The starting design is a 73-residue helical minibinder set against a peroxiredoxin from Alphaproteobacteria.

Target sequence: MIKNNLNIIIHSKFIDKIHYGLTLGTASKALDHDVILFFSMKSIYALTLDNENLGWTNLTTEDGASAHSFDKSLKDKNIVCFEELLQMCNELEIKFMICEMGLKFLNLNYSDLRKDIKLYDGGLITLLDNSENTNSRLLFI

Starting binder: SDEKLRMLAKLLLQHNNVPPSKGEEYLRFFKKFADGTATEKDAEDYVRLARRNGVPENVARKHIRLVEDLARQ

Folding the sequences together gives this model.
């Protein structure tokens, strides 16, 4: 049996785009597909943790709204909020990968990232090589 | 836990454009799948409910498997 795979490069720094990328990942996982979320550059800030400050709370929407305002709007409309969605991605065993070039560019280390999300080894070559051996799709967000 | 199941139900309804007002009915089925008490009739009743709400049968059956897998973690 061929396992379907969805690889999503999350490049955007905007919390509303990241939220939809996570949502798409959960939908693919609900179809019993394997999912990789690859955080490439400024999107890595969504996964930082500094002294209990979750990095996604510092992001903004494309229209300039705060993460708090965006998340409150989701809650008010009974849409899964950002932290809940992120934790569900982890619980559904969606694979999270971090661009090491992005970490270096942002002056971050793996120790700056939240520990409750398991990170998988690999980079762009790992992501691209997957498509040769599986039924894979690649998206850029 | 009940909170994880509520969240999963909310997500699965969102994926399929099922109104959130139907969430409690889905959650009752998901609790049975998660705790292993669901009968074959429960599975067929869930599939019927899901199809009535526009969710294809094959997707509904994948929902059952997903709930069962989440519960085993």

Binder helix 1 supplies most of the interface. Its M7, L8 and L11 gather around target M88, with polar contacts from K4, K10 and H15 on either side. Binder helix 4 lies against target A30, L31, E91 and L92. All structures and outcomes here are computed, not measured.

Each step mutates the binder and compares it with the baseline, the best design up to that point.

## Step 1: H15→Q + P20→E

Binder H15 rests on target T26 and A27, hydrogen bonding to T26 and the A27 backbone, while P20 grazes target N78. Next to the baseline, this variant is predicted to bind worse. E20 gains a hydrogen bond to N78, but Q15 loses the one to A27, suggesting that histidine's ring fits this site better.

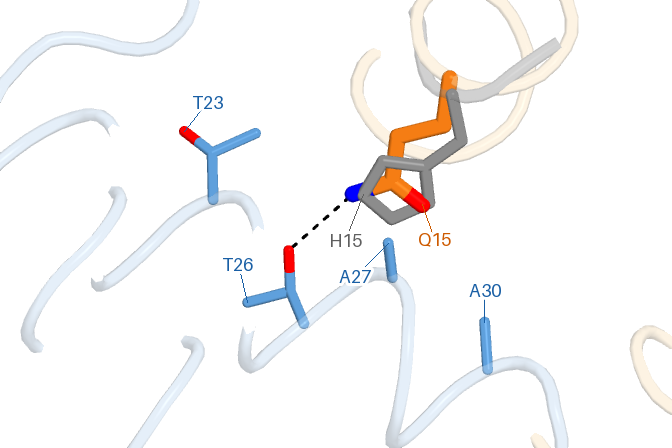
H15→Q near target T26 and A27, with the old side chain gray, the new one orange and target residues blue. Each close-up shows one of several predicted models, with close polar atoms joined by dashes; only those that persist from model to model count as bonds in the text.

## Step 2: K4→G + L66→S

Binder K4 forms a salt bridge with target E91, and L66 lies against target A30 and L92. The computed result is a large loss in affinity. No reliable pose emerges. Removing both a charge pair and a nonpolar contact could explain this, and glycine may also weaken helix 1.

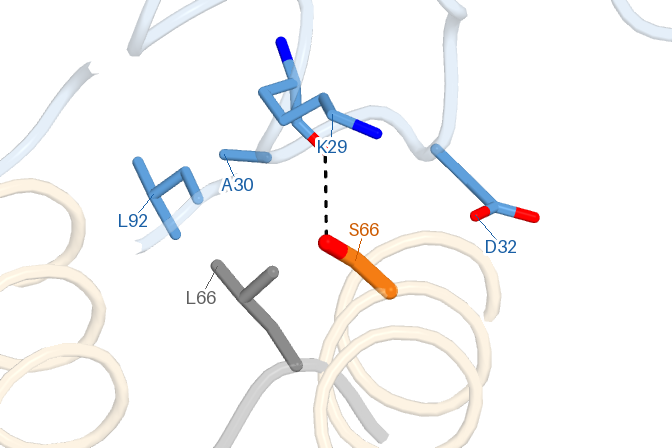
L66→S beside target A30 and L92.

## Step 3: Q14→W + K62→V + L70→M

Binder Q14 only brushes target I79 and V80, K62 hydrogen bonds to the backbone of target L31, and L70 leans on target E91. For predicted binding, the combination is beneficial, and it becomes the baseline.

W14 spreads across target H19, T23, I79 and V80, V62 meets A30 and D32, and M70 stays on E91. Binder K10 also trades its hydrogen bond to target N78 for a salt bridge with E84. The broad tryptophan ring plausibly covers surface that glutamine left open, though its share of the gain is not isolated.

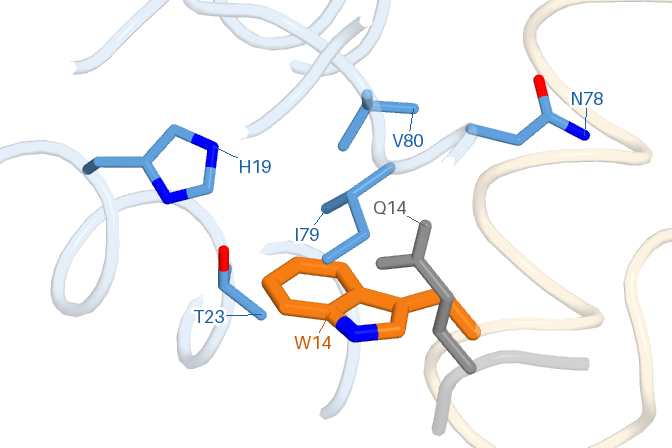
Q14→W among target H19, T23, I79 and V80.

## Step 4: V62→I + Q73→Y

Binder V62 touches target A30 and D32, and the terminal Q73 hydrogen bonds to the backbone of target E91. These mutations push predicted binding downward. I62 shifts to L31, Y73 finds no lasting partner, and binder L66 leaves target L92. The larger side chains seem to loosen this side of the interface.

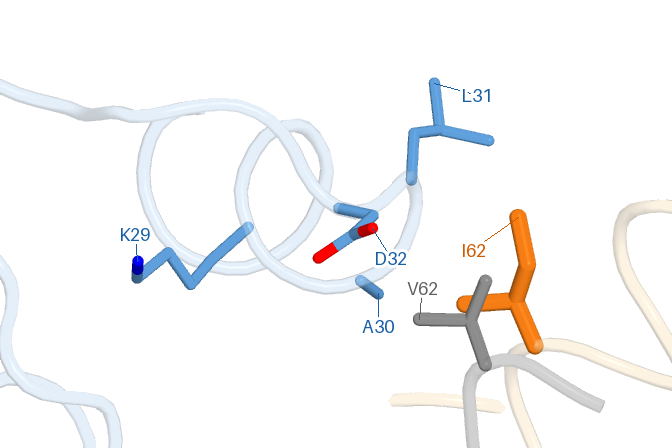
V62→I beside target A30, L31 and D32.

## Step 5: K4→R + K10→S + L12→Q

Binder K4 and K10 pair with target E91 and E84, respectively. K10 also lines the target's N78–V80 loop, and L12 grazes target A30. Modelled association is strongly disfavored relative to the baseline, and the pose is uncertain. Serine cannot replace lysine's reach or charge, but any of the mutations could contribute.

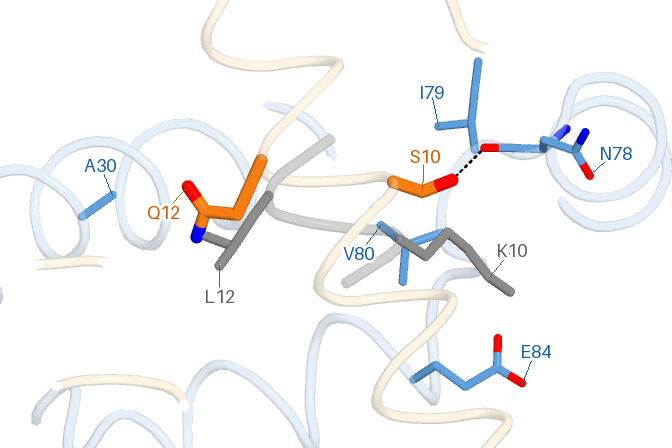
K10→S + L12→Q with target A30, N78, V80 and E84.

## Step 6: M70→I + Q73→W

Binder M70 sits against target E91, whose backbone accepts a hydrogen bond from Q73. This variant is expected to bind worse than the baseline. I70 moves to target M88, and W73 merely skims E91 and E93. The terminal hydrogen bond and binder K10's salt bridge both disappear, probably outweighing the new packing.

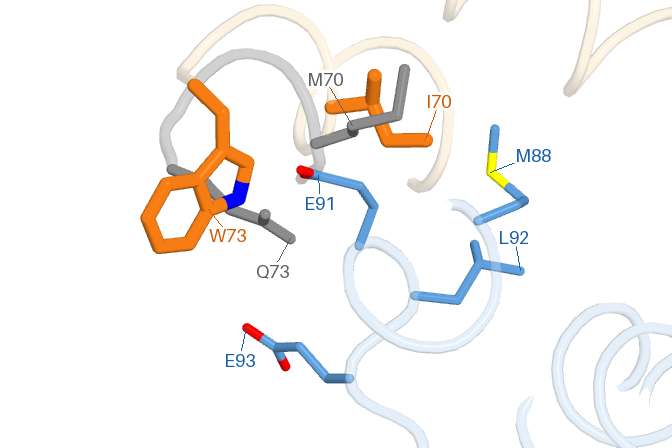
M70→I + Q73→W near target M88, E91 and E93.

## Step 7: M7→W + L12→V

Binder M7 lies on target E84 and M88, while L12 has only a glancing contact with target A30. The prediction is a gain in affinity, so both mutations join the baseline.

W7 keeps methionine's partners and adds target Q87, and binder M70 now reaches M88 too. A flat ring can cover both a methionine and the carbon stems of polar side chains. V12 makes no stable target contact, so W7 is the likelier contributor, although an indirect effect of V12 remains possible.

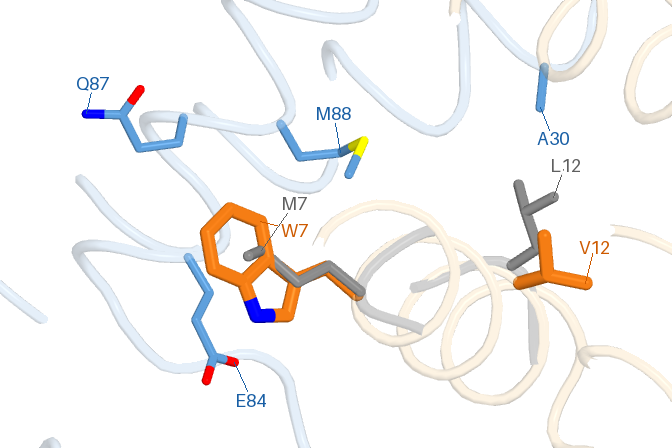
M7→W + L12→V with target A30, E84, Q87 and M88.

## Step 8: K10→Q + W14→T + Q73→K

Binder K10 pairs with target E84, W14 spans target H19, T23, I79 and V80, and Q73 holds the target's E91 backbone. For modelled binding, the set is very harmful. Q10 retains only V80, and T14 falls out of contact. K73 keeps its backbone bond and adds a salt bridge to target E93, which apparently cannot repay the losses on helix 1.

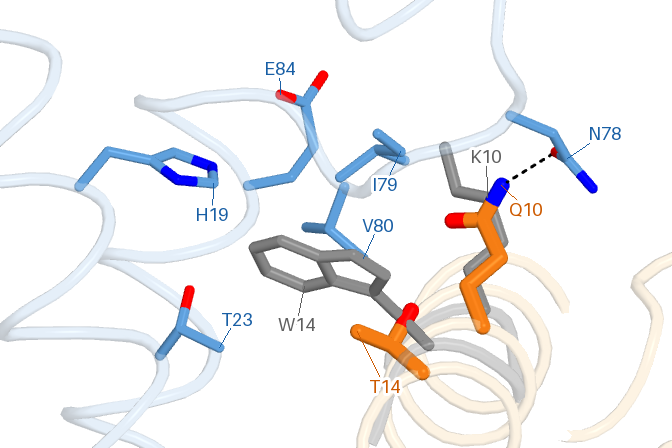
K10→Q + W14→T near target T23, I79, V80 and E84.

## Step 9: K4→R + K10→Y

Binder K4 and K10 form the salt bridges to target E91 and E84. Changing them sends predicted binding sharply downward, leaving no dependable pose. Tyrosine removes a positive charge. Arginine keeps one but differs in shape, and its presence in step 5 as well raises doubt that it can stand in for K4.

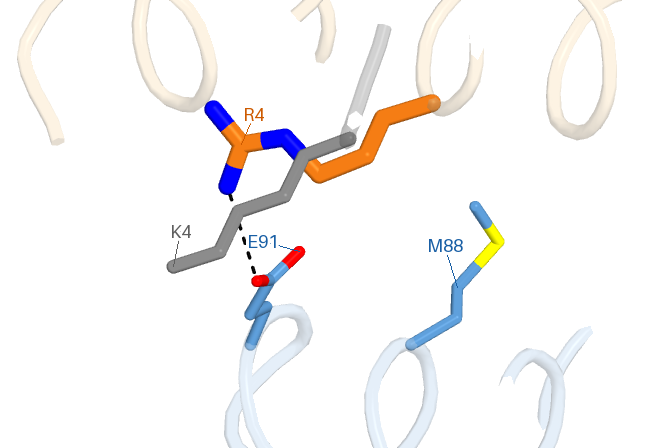
K4→R beside target M88 and E91.

## Step 10: W14→N + V62→K

Binder W14 covers the patch from target H19 to V80, and V62 meets target A30 and D32. Predicted association is disfavored relative to the baseline.

N14 hydrogen bonds to the target backbone at N78 and V80, and K62 to that of L31. However, H19 and T23 lose their contact with position 14, and binder R65 loses a salt bridge to target D32. New hydrogen bonds must displace bonds to water, so they may return less than the ring's packing did.

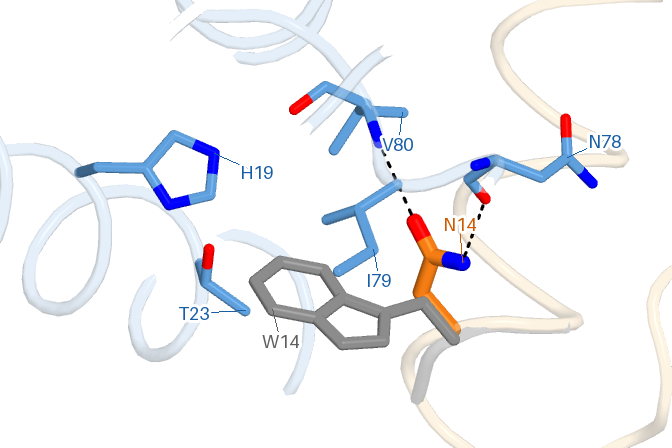
W14→N among target H19, T23, N78, I79 and V80.

## Step 11: W7→N + L11→I

Binder W7 covers target E84, Q87 and M88, and L11 nestles among target T26, V80 and M88. The variant is modelled as binding worse than the baseline. N7 reaches only E84, I11 exchanges T26 for L85, and binder K10's salt bridge breaks. Thinner cover over M88 is a plausible cause.

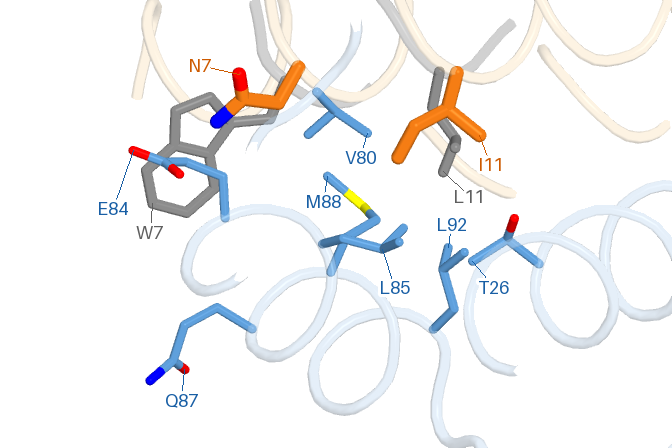
W7→N + L11→I near target T26, V80, E84 and M88.

## Step 12: L8→M + N58→R

Binder L8 touches target M88, while N58 has no lasting partner on the target. The computed outcome is a gain in affinity, and both mutations enter the baseline.

M8 stays on M88, R58 reaches the backbone of target L31 with a hydrogen bond, and binder W14 gains one to target T23. Arginine's length may help by adding a contact at the edge while the central packing survives. Methionine's flexibility may help too.

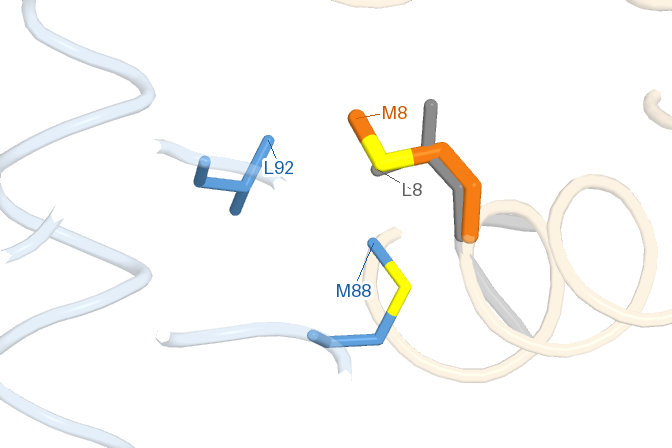
L8→M beside target M88 and L92.

## Step 13: W7→R + V62→K + Q73→R

Binder W7 rests on target E84, Q87 and M88, V62 on target A30 and D32, and Q73 bonds to the target's E91 backbone. Together the mutations are very harmful to predicted binding.

R7 keeps tryptophan's neighbors and R73 adds a salt bridge to target E93, but K62 moves to L31 and binder R58 loses its hydrogen bond there. A charged group probably covers M88 less well than an aromatic ring, even with the same neighbors.

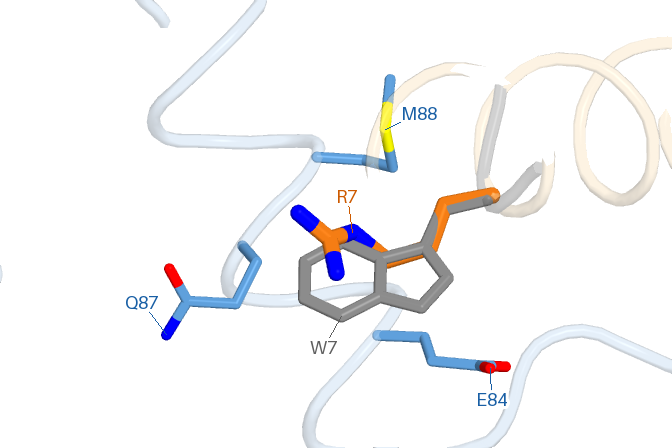
W7→R against target E84, Q87 and M88.

## Step 14: W7→H + V62→I

Binder W7 spans target E84, Q87 and M88, and V62 contacts target A30 and D32. This pair drives expected binding steeply downward. H7 no longer reaches Q87, while I62 keeps valine's partners and adds L31. The smaller, more polar ring may be a poor substitute, though these modest contact changes do not explain so large a drop.

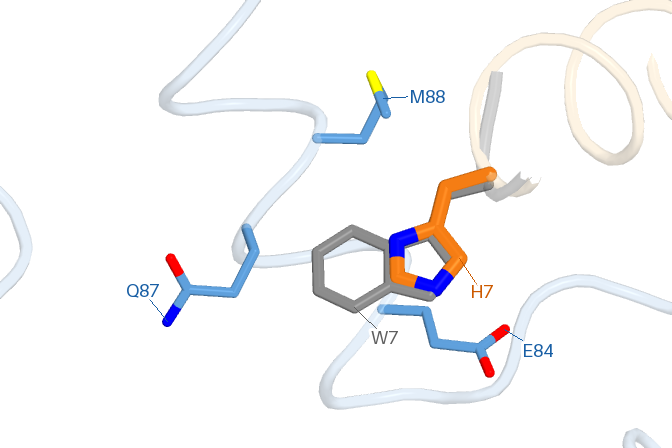
W7→H against target E84, Q87 and M88.

## Step 15: H15→F + Q73→R

Binder H15 hydrogen bonds to target T26 and the A27 backbone, and Q73 to the backbone of target E91. Computed association is strongly disfavored relative to the baseline. F15 lies on T26, A27 and A30 but cannot hydrogen bond, and R73 adds salt bridges to E91 and E93. Covering the target's polar groups without giving them a partner is a likely cost.

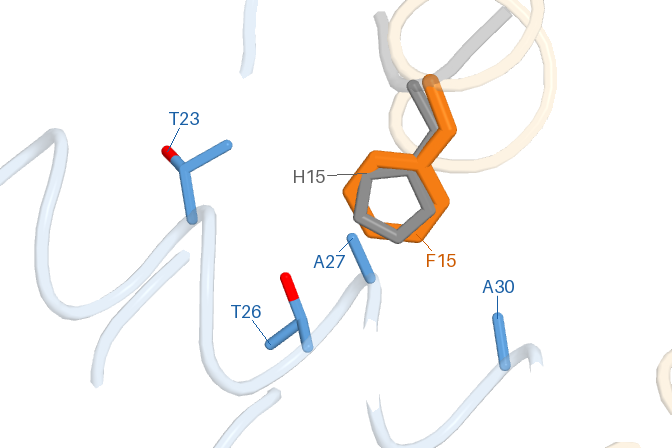
H15→F beside target T26, A27 and A30.

## Step 16: H15→F + V62→I

Here the change to H15, the binder's polar link to target T26 and A27, accompanies a change to V62, which sits on target A30 and D32. The variant is predicted to bind far worse than the baseline. F15 again forfeits its hydrogen bonds, I62 adds L31, and binder R58 lets go of that residue's backbone. The repeat points toward F15, although I62 has also appeared only in losing variants.

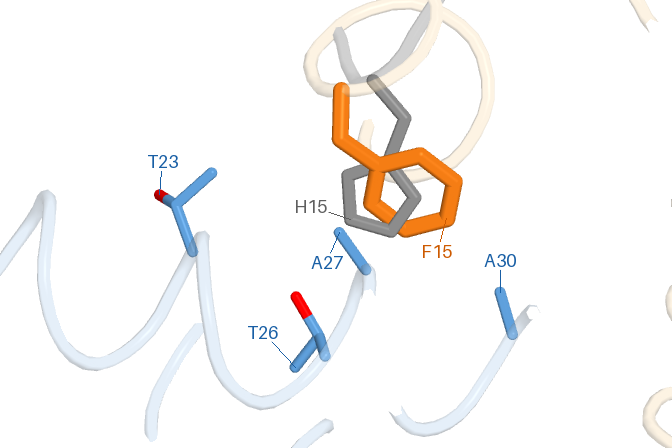
H15→F with target T23, T26, A27 and A30.

## Step 17: K4→R + R58→L + V62→W

Binder K4 pairs with target E91, R58 bonds to the target's L31 backbone, and V62 touches target A30 and D32. The model gives a large loss in affinity and no trustworthy pose. Leucine cannot make arginine's hydrogen bond, and tryptophan may crowd the site. R4 is also present, as in steps 5 and 9, so the cause stays unresolved.

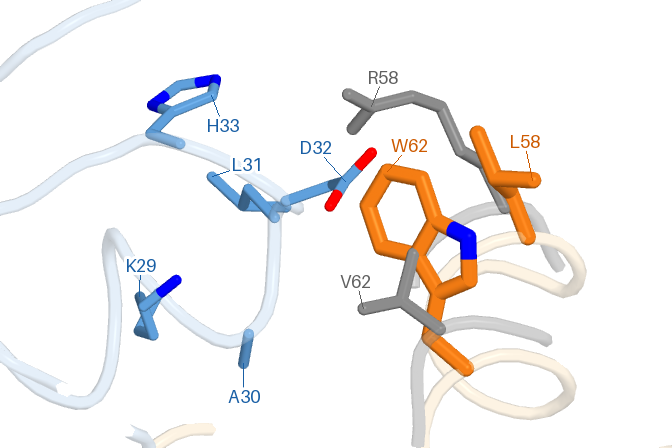
R58→L + V62→W near target A30, L31 and D32.

## Step 18: K10→R + H15→L + P20→I

Binder K10 touches target N78 and V80 and pairs with E84, H15 bonds to target T26 and A27, and P20 rests on target N78. For computed binding, the combination is very harmful. R10 keeps the salt bridge but leaves V80, and I20 stays on N78. L15 retains packing without hydrogen bonds, again suggesting that nonpolar contact alone is not enough here.

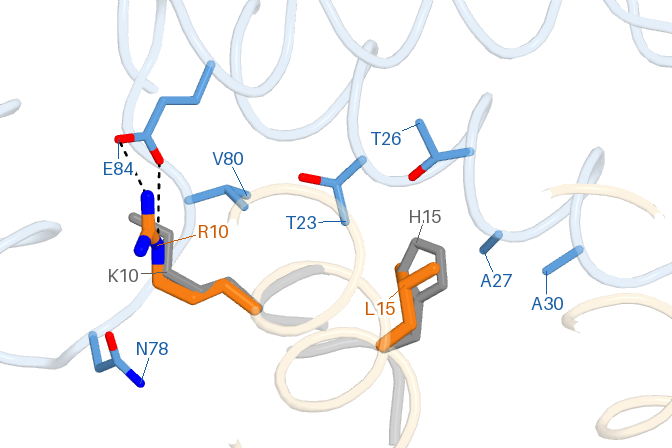
K10→R + H15→L near target T26, A27, N78 and E84.

## Step 19: H63→R + Q73→R

Binder H63 grazes target A30, and Q73 hydrogen bonds to the backbone of target E91. These mutations move predicted binding downward. R63 settles against A30, while R73 keeps the backbone bond, forms a salt bridge with E91 and touches E93. The added contacts do not explain the loss.

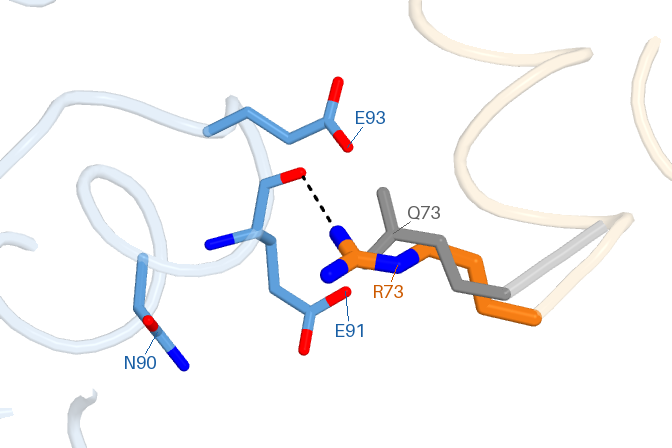
Q73→R beside target E91 and E93.

## What this target wants from a binder

The best design is the baseline from step 12, carrying M7→W + L8→M + L12→V + Q14→W + N58→R + K62→V + L70→M. It has a confidently modelled interface and is predicted to bind far better than the start.

Final binder: SDEKLRWMAKLVLWHNNVPPSKGEEYLRFFKKFADGTATEKDAEDYVRLARRNGVPERVARVHIRLVEDMARQ

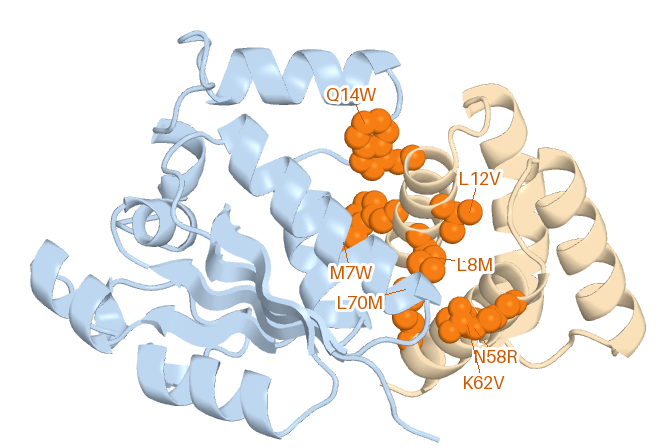
The final complex, with the target pale blue, the binder pale orange and side chains that differ from the start as orange spheres.

Because mutations always came in groups, these preferences are inferences. The predictions favor broad nonpolar cover around target M88, supplied by binder W7, M8, L11 and M70, with L66 nearby on target L92. They also favor a large aromatic at binder position 14, over target T23 and I79.

Around that packing, they favor specific polar partners: binder K4 and K10 for target E91 and E84, and H15 for target T26 and the A27 backbone. On helix 4, a compact V62 suits target A30 and D32, flanked by R58 reaching the L31 backbone and R65 pairing with D32. Binder Q73 holds the target's E91 backbone.

The predictions disfavor variants that shrink or add charge to the tryptophan positions, replace either of those lysines, remove H15's hydrogen bonding or enlarge position 62. Aromatic or positively charged replacements for Q73 never appear in an improved design, even when they add salt bridges.